Nanobody design against a dinitrogenase iron-molybdenum cofactor biosynthesis domain-containing protein

The site on this bacterial dinitrogenase iron-molybdenum cofactor biosynthesis domain-containing protein posed a mixed chemical problem. Nonpolar side chains lay among glutamines and exposed backbone groups, so a binder had to cover greasy surface while supplying hydrogen-bond partners to the polar atoms it shielded from water. All structures and binding outcomes described here were predicted by computation, and none was measured.

Target sequence: MKIAVTSQNRRNITEHAGKCRKFWIYDIEQNRISGRTLLELPIEQSFHQSPPQQAHPLDTVQVLIAGSMGPGLQQRLAAKGIIALVTAETDPDQAVAAYLQGTLSPRGVACTHDHGHDDAHPHAHDH

Starting nanobody (VHH, 118 residues): QVQLVESGGGLVQPGGSLRLSCVASGFTSDTLLTNWFRQAPGKEREFVAGVNKLNGNLYYADSVKGRFTVSRDDAKNTVYLQMNSLKPEDTGVYYCKRRLSLSPDDLWGQGTQVTVSS

The predicted pose of the binder on its target:
Amino acid sequence: MKIAVTSQNRRNITEHAGKCRKFWIYDIEQNRISGRTLLELPIEQSFHQSPPQQAHPLDTVQVLIAGSMGPGLQQRLAAKGIIALVTAETDPDQAVAAYLQGTLSPRGVACTHDHGHDDAHPHAHDH
Amino acid sequence: QVQLVESGGGLVQPGGSLRLSCVASGFTSDTLLTNWFRQAPGKEREFVAGVNKLNGNLYYADSVKGRFTVSRDDAKNTVYLQMNSLKPEDTGVYYCKRRLSLSPDDLWGQGTQVTVSS
């Protein structure tokens, strides 16, 4: 199992996942971190620059954690079966550990990115 | 022992409605992402809609937005796809797929046929 965390500065969980080119890739074995590696994307392979239908280096991960992520990218990841999570946690090791323990508190996705002024209300469904 | 079973497919006229169900049994309970996919004859399987259980977010392909609604009943371990204003291009086999929180593997249902034709 692999978990990706956006880390443009290599230290913290960073915002703007679509523009991010640096990710910590955590290898998970038997519900434990077995290692991590830095993945650096070429600029043309950031989510912002790459087509959604094309194979992507992060297609092998099961989870992607970021400080912020637009709804278009969240849908792109969901369509590939990747769990997209936004968190206020800034430490990559702590975020991954909290995910594995079921204690990571993900931030909700903003559903108001729809265009058009009469559709300012998201189609939110309570759960 | 884990199974996903889709149901609720059928033959319907254009403009009609159907409600699909994805029922899970034998699960140890950690489903975080449930997606609906469809496959038309001669085409690749495509994403339709999904729900992230952790944050409650709903996702829709542009082709179904405003016509389809995802909902869930956690007590029945069921995810629904309400399909309104159906079109002939919605015809296909609809599959339920689940991502578990701690597994590298996805789980697929067997599919349910939806046919929209006059």

Residues are numbered sequentially along each chain, without an antibody numbering scheme, and belong to the nanobody unless marked as the target's.

In the starting model, CDR1 placed Leu32 against target Ile83 and Tyr99 and Leu33 against target Ala78 and Gly81, while Asn35 hydrogen-bonded to the backbone of target Ala78. Asn57 and Tyr59 of CDR2, with framework Phe47 and Tyr60, lined the target helix carrying Gln74, Gln75, Ala78 and Ala79. Asn52 and Leu54 met the target strand at Ala84 and Leu85, and CDR3 contributed Arg99, Ser101 and Leu102. Each mutant was made from and compared with the working design, meaning the best sequence up to that point.

1. Leu54→Phe, in CDR2, was predicted to improve binding. Leucine had rested only on target Leu85, whereas the phenyl ring also reached target Leu104, Ser105 and Pro106. The larger, flat side chain probably helped by spanning the gap between that strand and loop. Elsewhere, Tyr59 gained a hydrogen bond to target Gln74. This mutant became the working design.

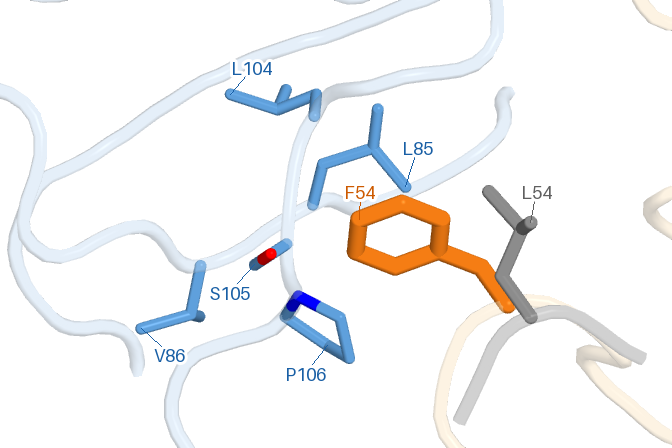
Leu54→Phe beside target Leu85, Leu104, Ser105 and Pro106, with the old side chain in gray, the new one in orange and target residues in blue. Throughout, dashed lines are the polar contacts of just the one model drawn; a bond that most other predictions lack is treated as absent in the text.

2. Asn52→Glu, Phe54→Tyr and Leu58→Thr in CDR2, with Asp106→Ser in CDR3, were predicted to be tolerated, with about no net change. Glu52 lost the asparagine's hydrogen bond to the backbone of target Ala84. Tyr54 stayed on target Leu85 but traded its loop packing for a hydrogen bond to the backbone of target Leu104. Position 58 remained out of steady contact, and position 106 lost a faint touch on target Gly81. Gains and losses may have cancelled, and the working design was kept.

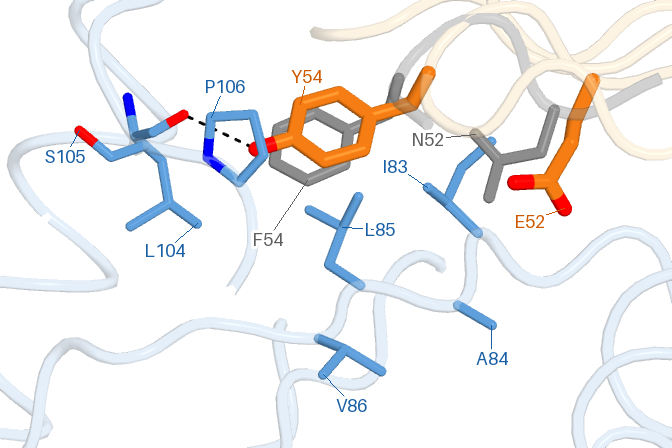
Phe54→Tyr and Asn52→Glu with target Ala84, Leu85 and Leu104 to Pro106.

3. The CDR1 pair Leu32→Tyr and Asn35→Asp came out far behind in the prediction. The mutant could not be placed reliably on the target, so its contacts were unknown. Tyrosine may have been too bulky for the leucine's place against target Ile83 and Tyr99. Aspartate, lacking the amide's hydrogen-bond donor, may have been unable to keep the bond to the backbone of target Ala78. Either could have been responsible.

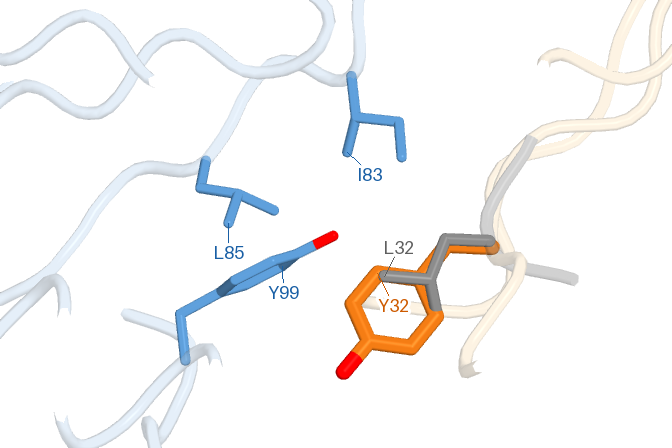
Leu32→Tyr, laid onto the earlier design's pose, with target Ile83, Leu85 and Tyr99.

4. Asn57→Asp and Tyr59→Trp, both in CDR2, were predicted to impair binding severely. Both original residues had hydrogen-bonded to target Gln74, and the tyrosine ring had lain along target Gln74, Gln75 and Ala78. No dependable binding geometry emerged. A new charge beside a larger ring without a hydroxyl plausibly disturbed the fit to this helix.

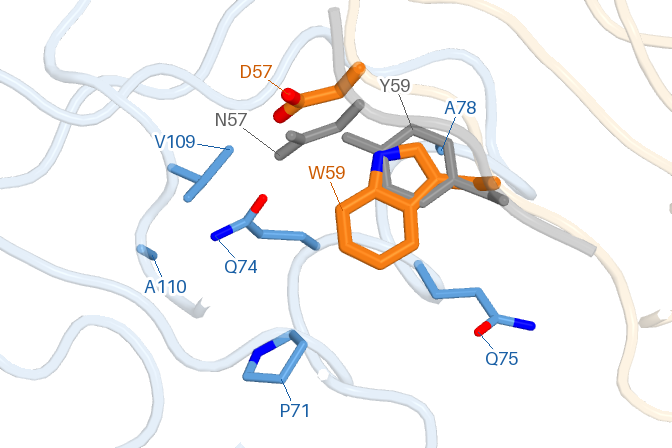
Tyr59→Trp and Asn57→Asp near target Gln74, Gln75 and Ala78.

5. Combining Asn35→Asp in CDR1 with Tyr59→Asn in CDR2 was predicted to be very damaging. Both positions had converged on target Ala78, one through a hydrogen bond to its backbone and the other through ring packing. Asparagine was probably too short to cover the helix as tyrosine had, and aspartate would be a poor partner for a backbone carbonyl. The modelled complex was too uncertain to check either idea.

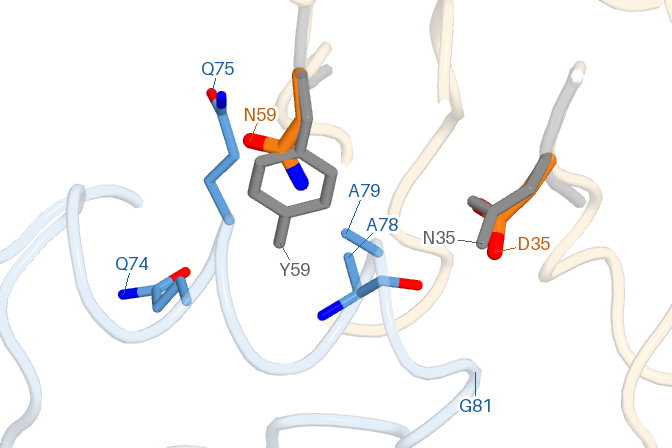
Tyr59→Asn and Asn35→Asp, superimposed on the earlier pose, with target Gln74, Gln75, Ala78 and Ala79.

6. A mutant carrying Leu32→Arg and Leu33→Phe in CDR1 and Ser101→Ile and Leu102→Asn in CDR3 fell far behind in the prediction. The leucines had covered target Ile83 and Tyr99, Ala78 and Gly81, and Asn31 and Leu100, respectively, and the backbone of Ser101 had bonded to target Tyr99. Putting charged or polar groups on this largely nonpolar surface was a likely cost, as was added bulk. With no settled pose, the loss could not be traced to one substitution.

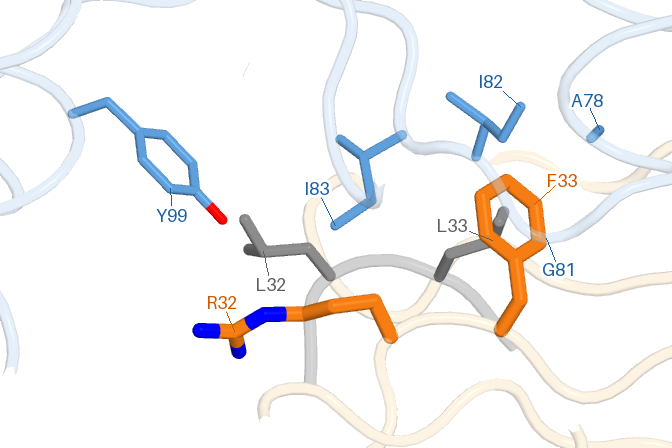
Leu33→Phe and Leu32→Arg with target Ala78, Gly81, Ile83 and Tyr99.

7. In CDR3, Arg99→Ser with Leu100→Val was predicted to impair binding greatly. Arg99 had stretched along target Gln62 and Ile83 and hydrogen-bonded to the backbone of target Gly81, while Leu100 had only grazed target Ile83. Serine has far less reach than arginine, which made it the likelier cause, although the substitutions were not separated and the mutant's placement was unresolved.

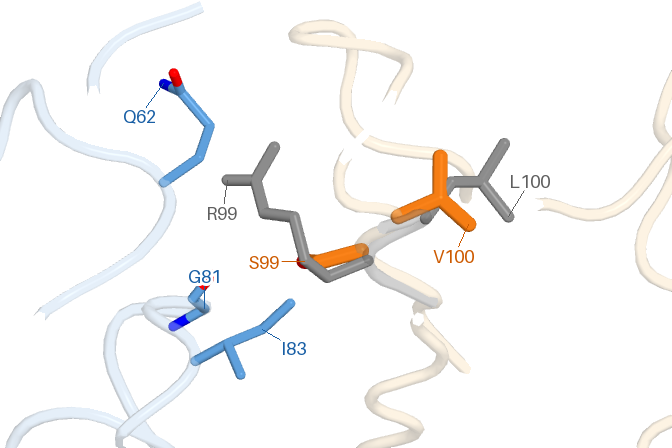
Arg99→Ser and Leu100→Val, overlaid on the earlier pose, with target Gln62, Gly81 and Ile83.

8. Leu32→Phe, Tyr59→Leu, Arg99→Lys and Leu102→Ile, spread over all three CDRs, were together predicted to be highly damaging. Each replaced an interface residue, and no trustworthy complex resulted. Leucine could not supply the tyrosine's hydrogen bond to target Gln74, and lysine kept the charge of arginine without its flat, multi-donor head. The result suggested that broadly conserving hydrophobicity and charge was not enough.

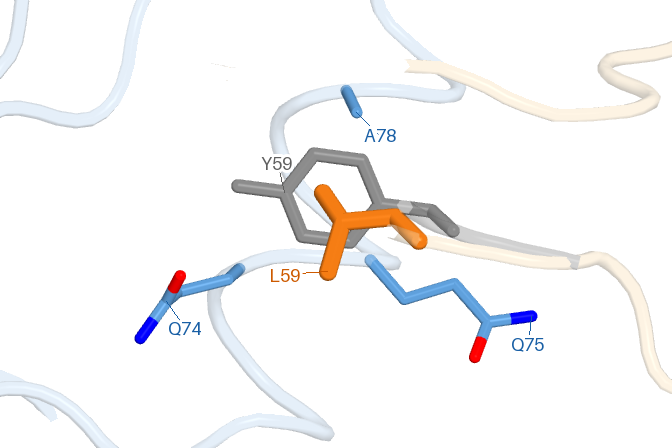
Tyr59→Leu beside target Gln74, Gln75 and Ala78.

9. With Arg99→Gln and Leu102→Tyr in CDR3, the nanobody came out far behind in the prediction. Its orientation on the target was undetermined. Glutamine can donate hydrogen bonds but may have fallen short of the backbone of target Gly81, and tyrosine may have crowded the spot where leucine had met target Asn31 and Leu100.

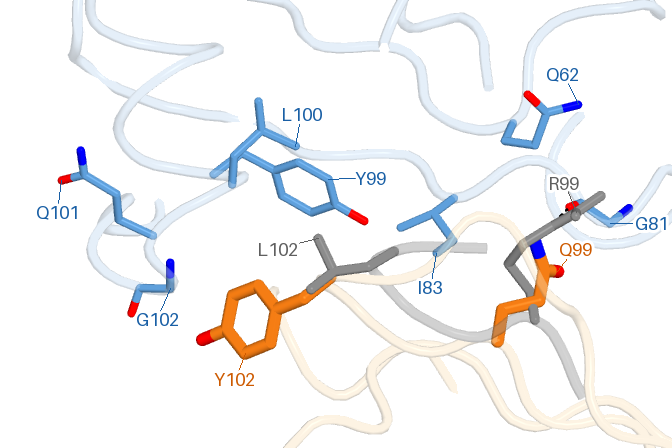
Arg99→Gln and Leu102→Tyr with target Gln62, Gly81, Ile83, Tyr99 and Leu100.

10. Ser103→Arg, alone in CDR3, was predicted to impair binding. Serine and arginine both made only glancing contact with target Met1 and Gln62, so the longer, charged side chain added no firm interaction. The contacts did not explain the decline.

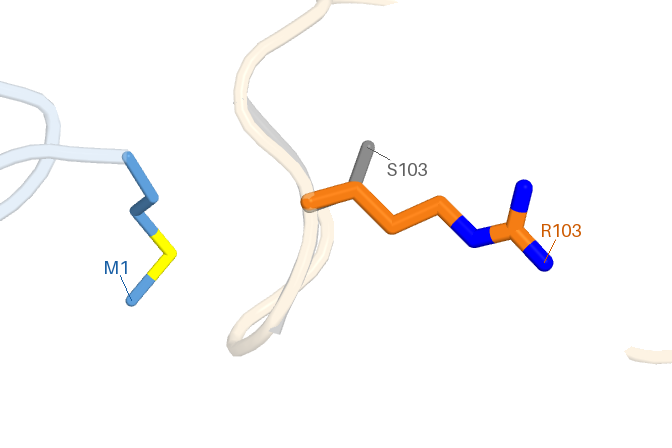
Ser103→Arg near target Met1.

11. Arg99→Thr and Ser103→Val, both in CDR3, were predicted to be strongly damaging. No reliable arrangement of the complex was found. Ser103 had been peripheral, whereas a short, branched threonine was unlikely to reproduce the arginine's contacts with target Gln62, Gly81 and Ile83. This fitted the serine, lysine and glutamine mutants, though each of those also carried other substitutions.

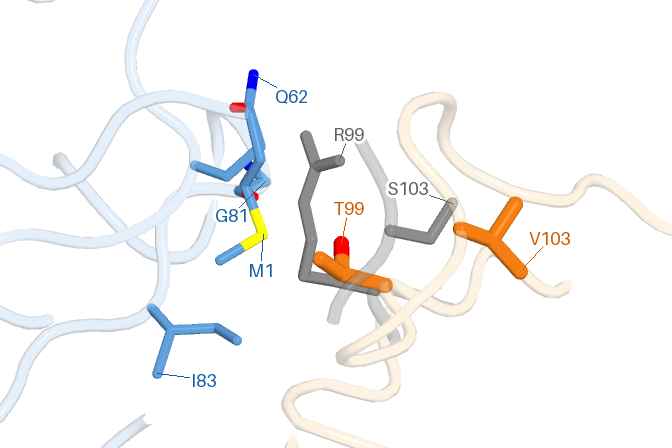
Arg99→Thr and Ser103→Val, placed on the earlier pose, with target Met1, Gln62, Gly81 and Ile83.

12. Leu32→Met in CDR1 and Asn55→Asp in CDR2 came out ahead in the prediction. Methionine stayed against target Ile83 but gave up the leucine's packing with target Tyr99. Asn55 had brushed target Gln74, Ala84, Pro106 and Val109, and aspartate retained only the light contacts with target Gln74 and Pro106. These thinner contacts did not account for the gain, and neither substitution could be credited alone. Both entered the working design.

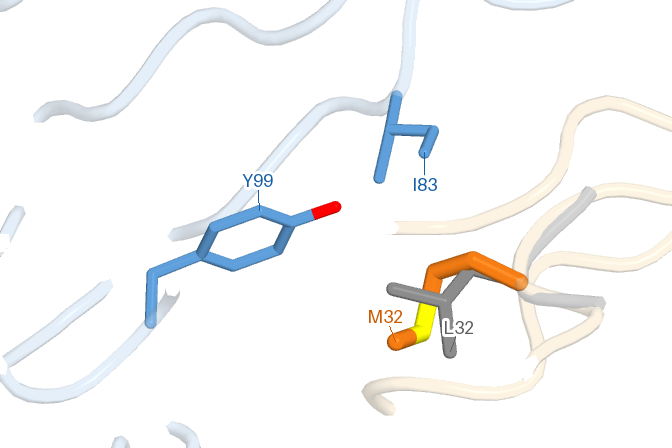
Leu32→Met beside target Ile83 and Tyr99.

13. Thr31→Ile in CDR1 was predicted to be tolerated, leaving binding about level. Neither side chain engaged the target consistently, so the extra nonpolar surface presumably had nothing to cover. The substitution was not carried forward.

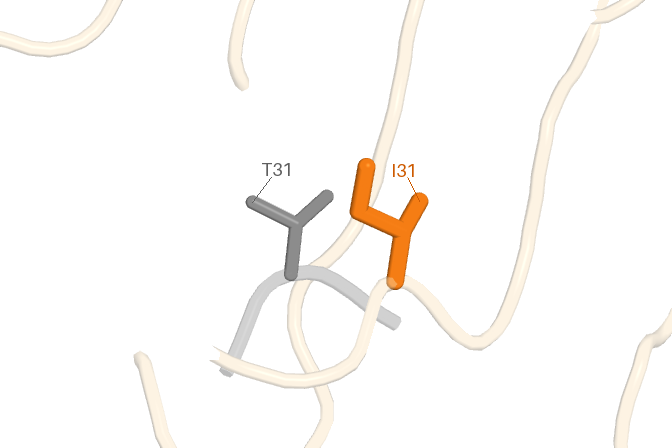
Thr31→Ile, with no target residue near enough to be drawn.

14. Thr34→Ser in CDR1, Leu58→Thr in CDR2, and Ser101→Ala and Asp106→Pro in CDR3 were jointly predicted to be advantageous. Ala101 preserved the hydrogen bond to target Tyr99, which came from the nanobody backbone and needed no serine hydroxyl. The other positions had no lasting target contact before or after. The benefit may therefore have been indirect, perhaps through proline restricting CDR3, but the contacts did not reveal its source. All four joined the working design.

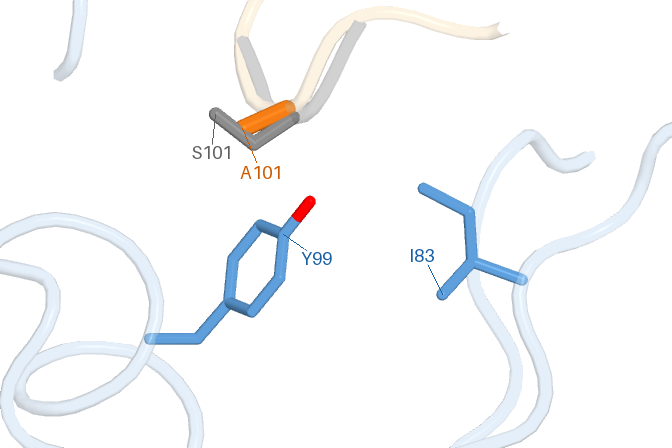
Ser101→Ala with target Ile83 and Tyr99.

15. Phe54→Arg, Asp55→Asn and Tyr59→Asn in CDR2, plus Ala101→Tyr in CDR3, put the mutant far behind in the prediction. It lacked both the ring that had bridged target Leu85 and the neighbouring loop and the ring that had covered the target helix. Losing that packing was a plausible cause, but there was no credible pose to inspect, and the other substitutions may have contributed.

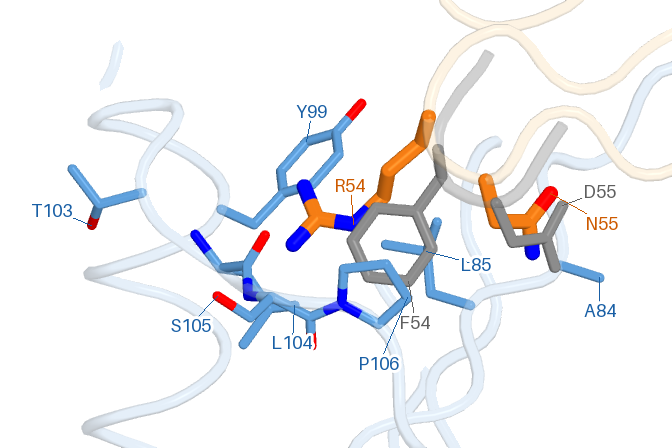
Phe54→Arg and Asp55→Asn, laid over the earlier pose, with target Ala84, Leu85 and Leu104 to Pro106.

16. The CDR2 substitutions Phe54→Gly and Tyr59→Phe were predicted to impair binding sharply. Glycine gave up the packing on target Leu85, Leu104 and Ser105 and only skimmed target Pro106. Phe59 still lay against target Gln74, Gln75 and Ala78 but, without a hydroxyl, lost the hydrogen bond to target Gln74. The uncovered patch, the missing bond and glycine's flexibility could each have mattered.

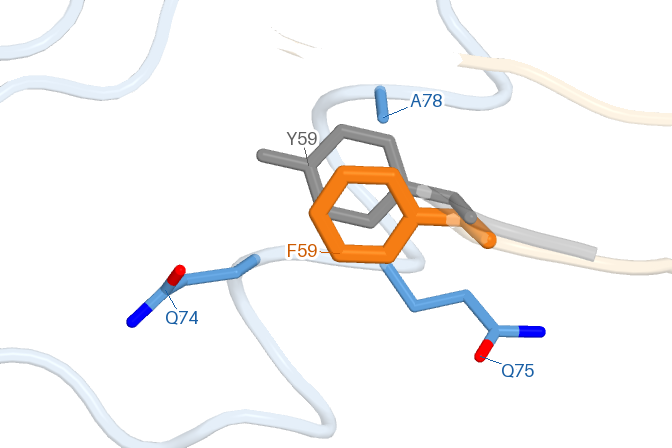
Tyr59→Phe with target Gln74, Gln75 and Ala78.

17. Leu33→Phe and Asn35→Asp in CDR1, Asp55→Asn in CDR2 and Arg99→Lys in CDR3 were predicted to be severely damaging as a set. Leu33, Asn35 and Arg99 had all gathered around target Ala78 and Gly81, where small residues leave the backbone accessible. Extra bulk and altered hydrogen-bond donors probably suited this close approach poorly, though the new contacts could not be established.

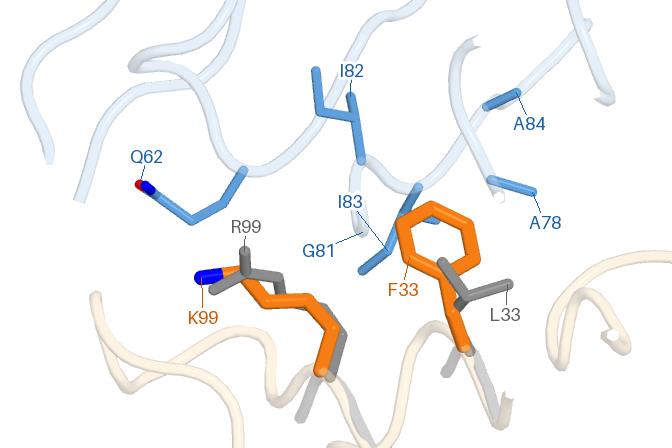
Leu33→Phe and Arg99→Lys, superimposed on the earlier pose, with target Gln62, Ala78, Gly81 and Ile83.

18. The single CDR2 substitution Asp55→Thr came out far behind in the prediction. Only marginal contacts with target Gln74 and Pro106 disappeared, which seemed too little to explain so large a drop. Aspartate and the original asparagine both adopt turn conformations that are difficult for β-branched threonine, so an effect on the loop presenting Phe54 was one possibility.

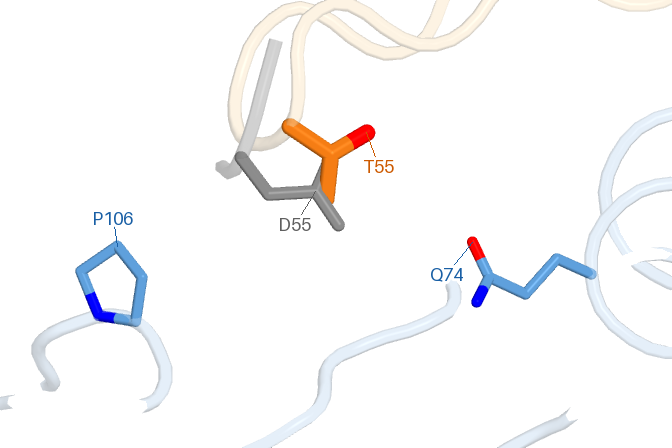
Asp55→Thr near target Gln74 and Pro106.

The best design overall was mutant 14, which came out far ahead of the starting nanobody in the prediction and had a confidently modelled interface. It carried Leu32→Met, Thr34→Ser, Leu54→Phe, Asn55→Asp, Leu58→Thr, Ser101→Ala and Asp106→Pro.

Final sequence: QVQLVESGGGLVQPGGSLRLSCVASGFTSDTMLSNWFRQAPGKEREFVAGVNKFDGNTYYADSVKGRFTVSRDDAKNTVYLQMNSLKPEDTGVYYCKRRLALSPDPLWGQGTQVTVSS

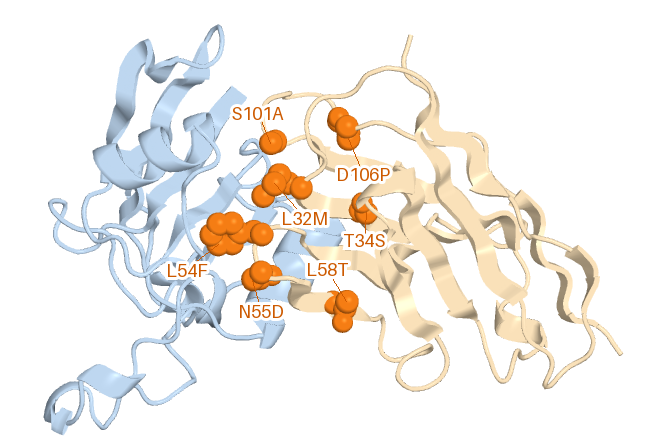
The whole final complex, with the target in pale blue, the nanobody in pale orange and side chains that differ from the start as orange spheres.

Against this target, the predictions favored aromatic rings in CDR2. The clearest evidence was at position 54, where phenylalanine bridged target Leu85 and the target loop from Leu104 to Pro106, and tyrosine was tolerated in one combination. On the target helix they favored Tyr59, which both packed and hydrogen-bonded, supported by Asn57 and framework Phe47 and Tyr60. Around target Ala78 to Ala84, the preferred arrangement had aliphatic side chains at 32 and 33, neutral amides at 35 and 52, and the long arginine at 99. In CDR3, a small residue at 101 bonded through its backbone to target Tyr99, Leu102 covered target Asn31 and Leu100, and Pro104 rested on target Met1.

The predictions disfavored threonine in place of Asp55 and arginine in place of Ser103, each tested alone, so even lightly contacting positions were not free to vary. Every mutant that replaced Tyr59 or Arg99, put aspartate at 35 or phenylalanine at 33, or took the ring from 54 also fell far behind. Those substitutions always came with others, which made them choices to avoid on the weight of the predictions, with their individual costs unknown.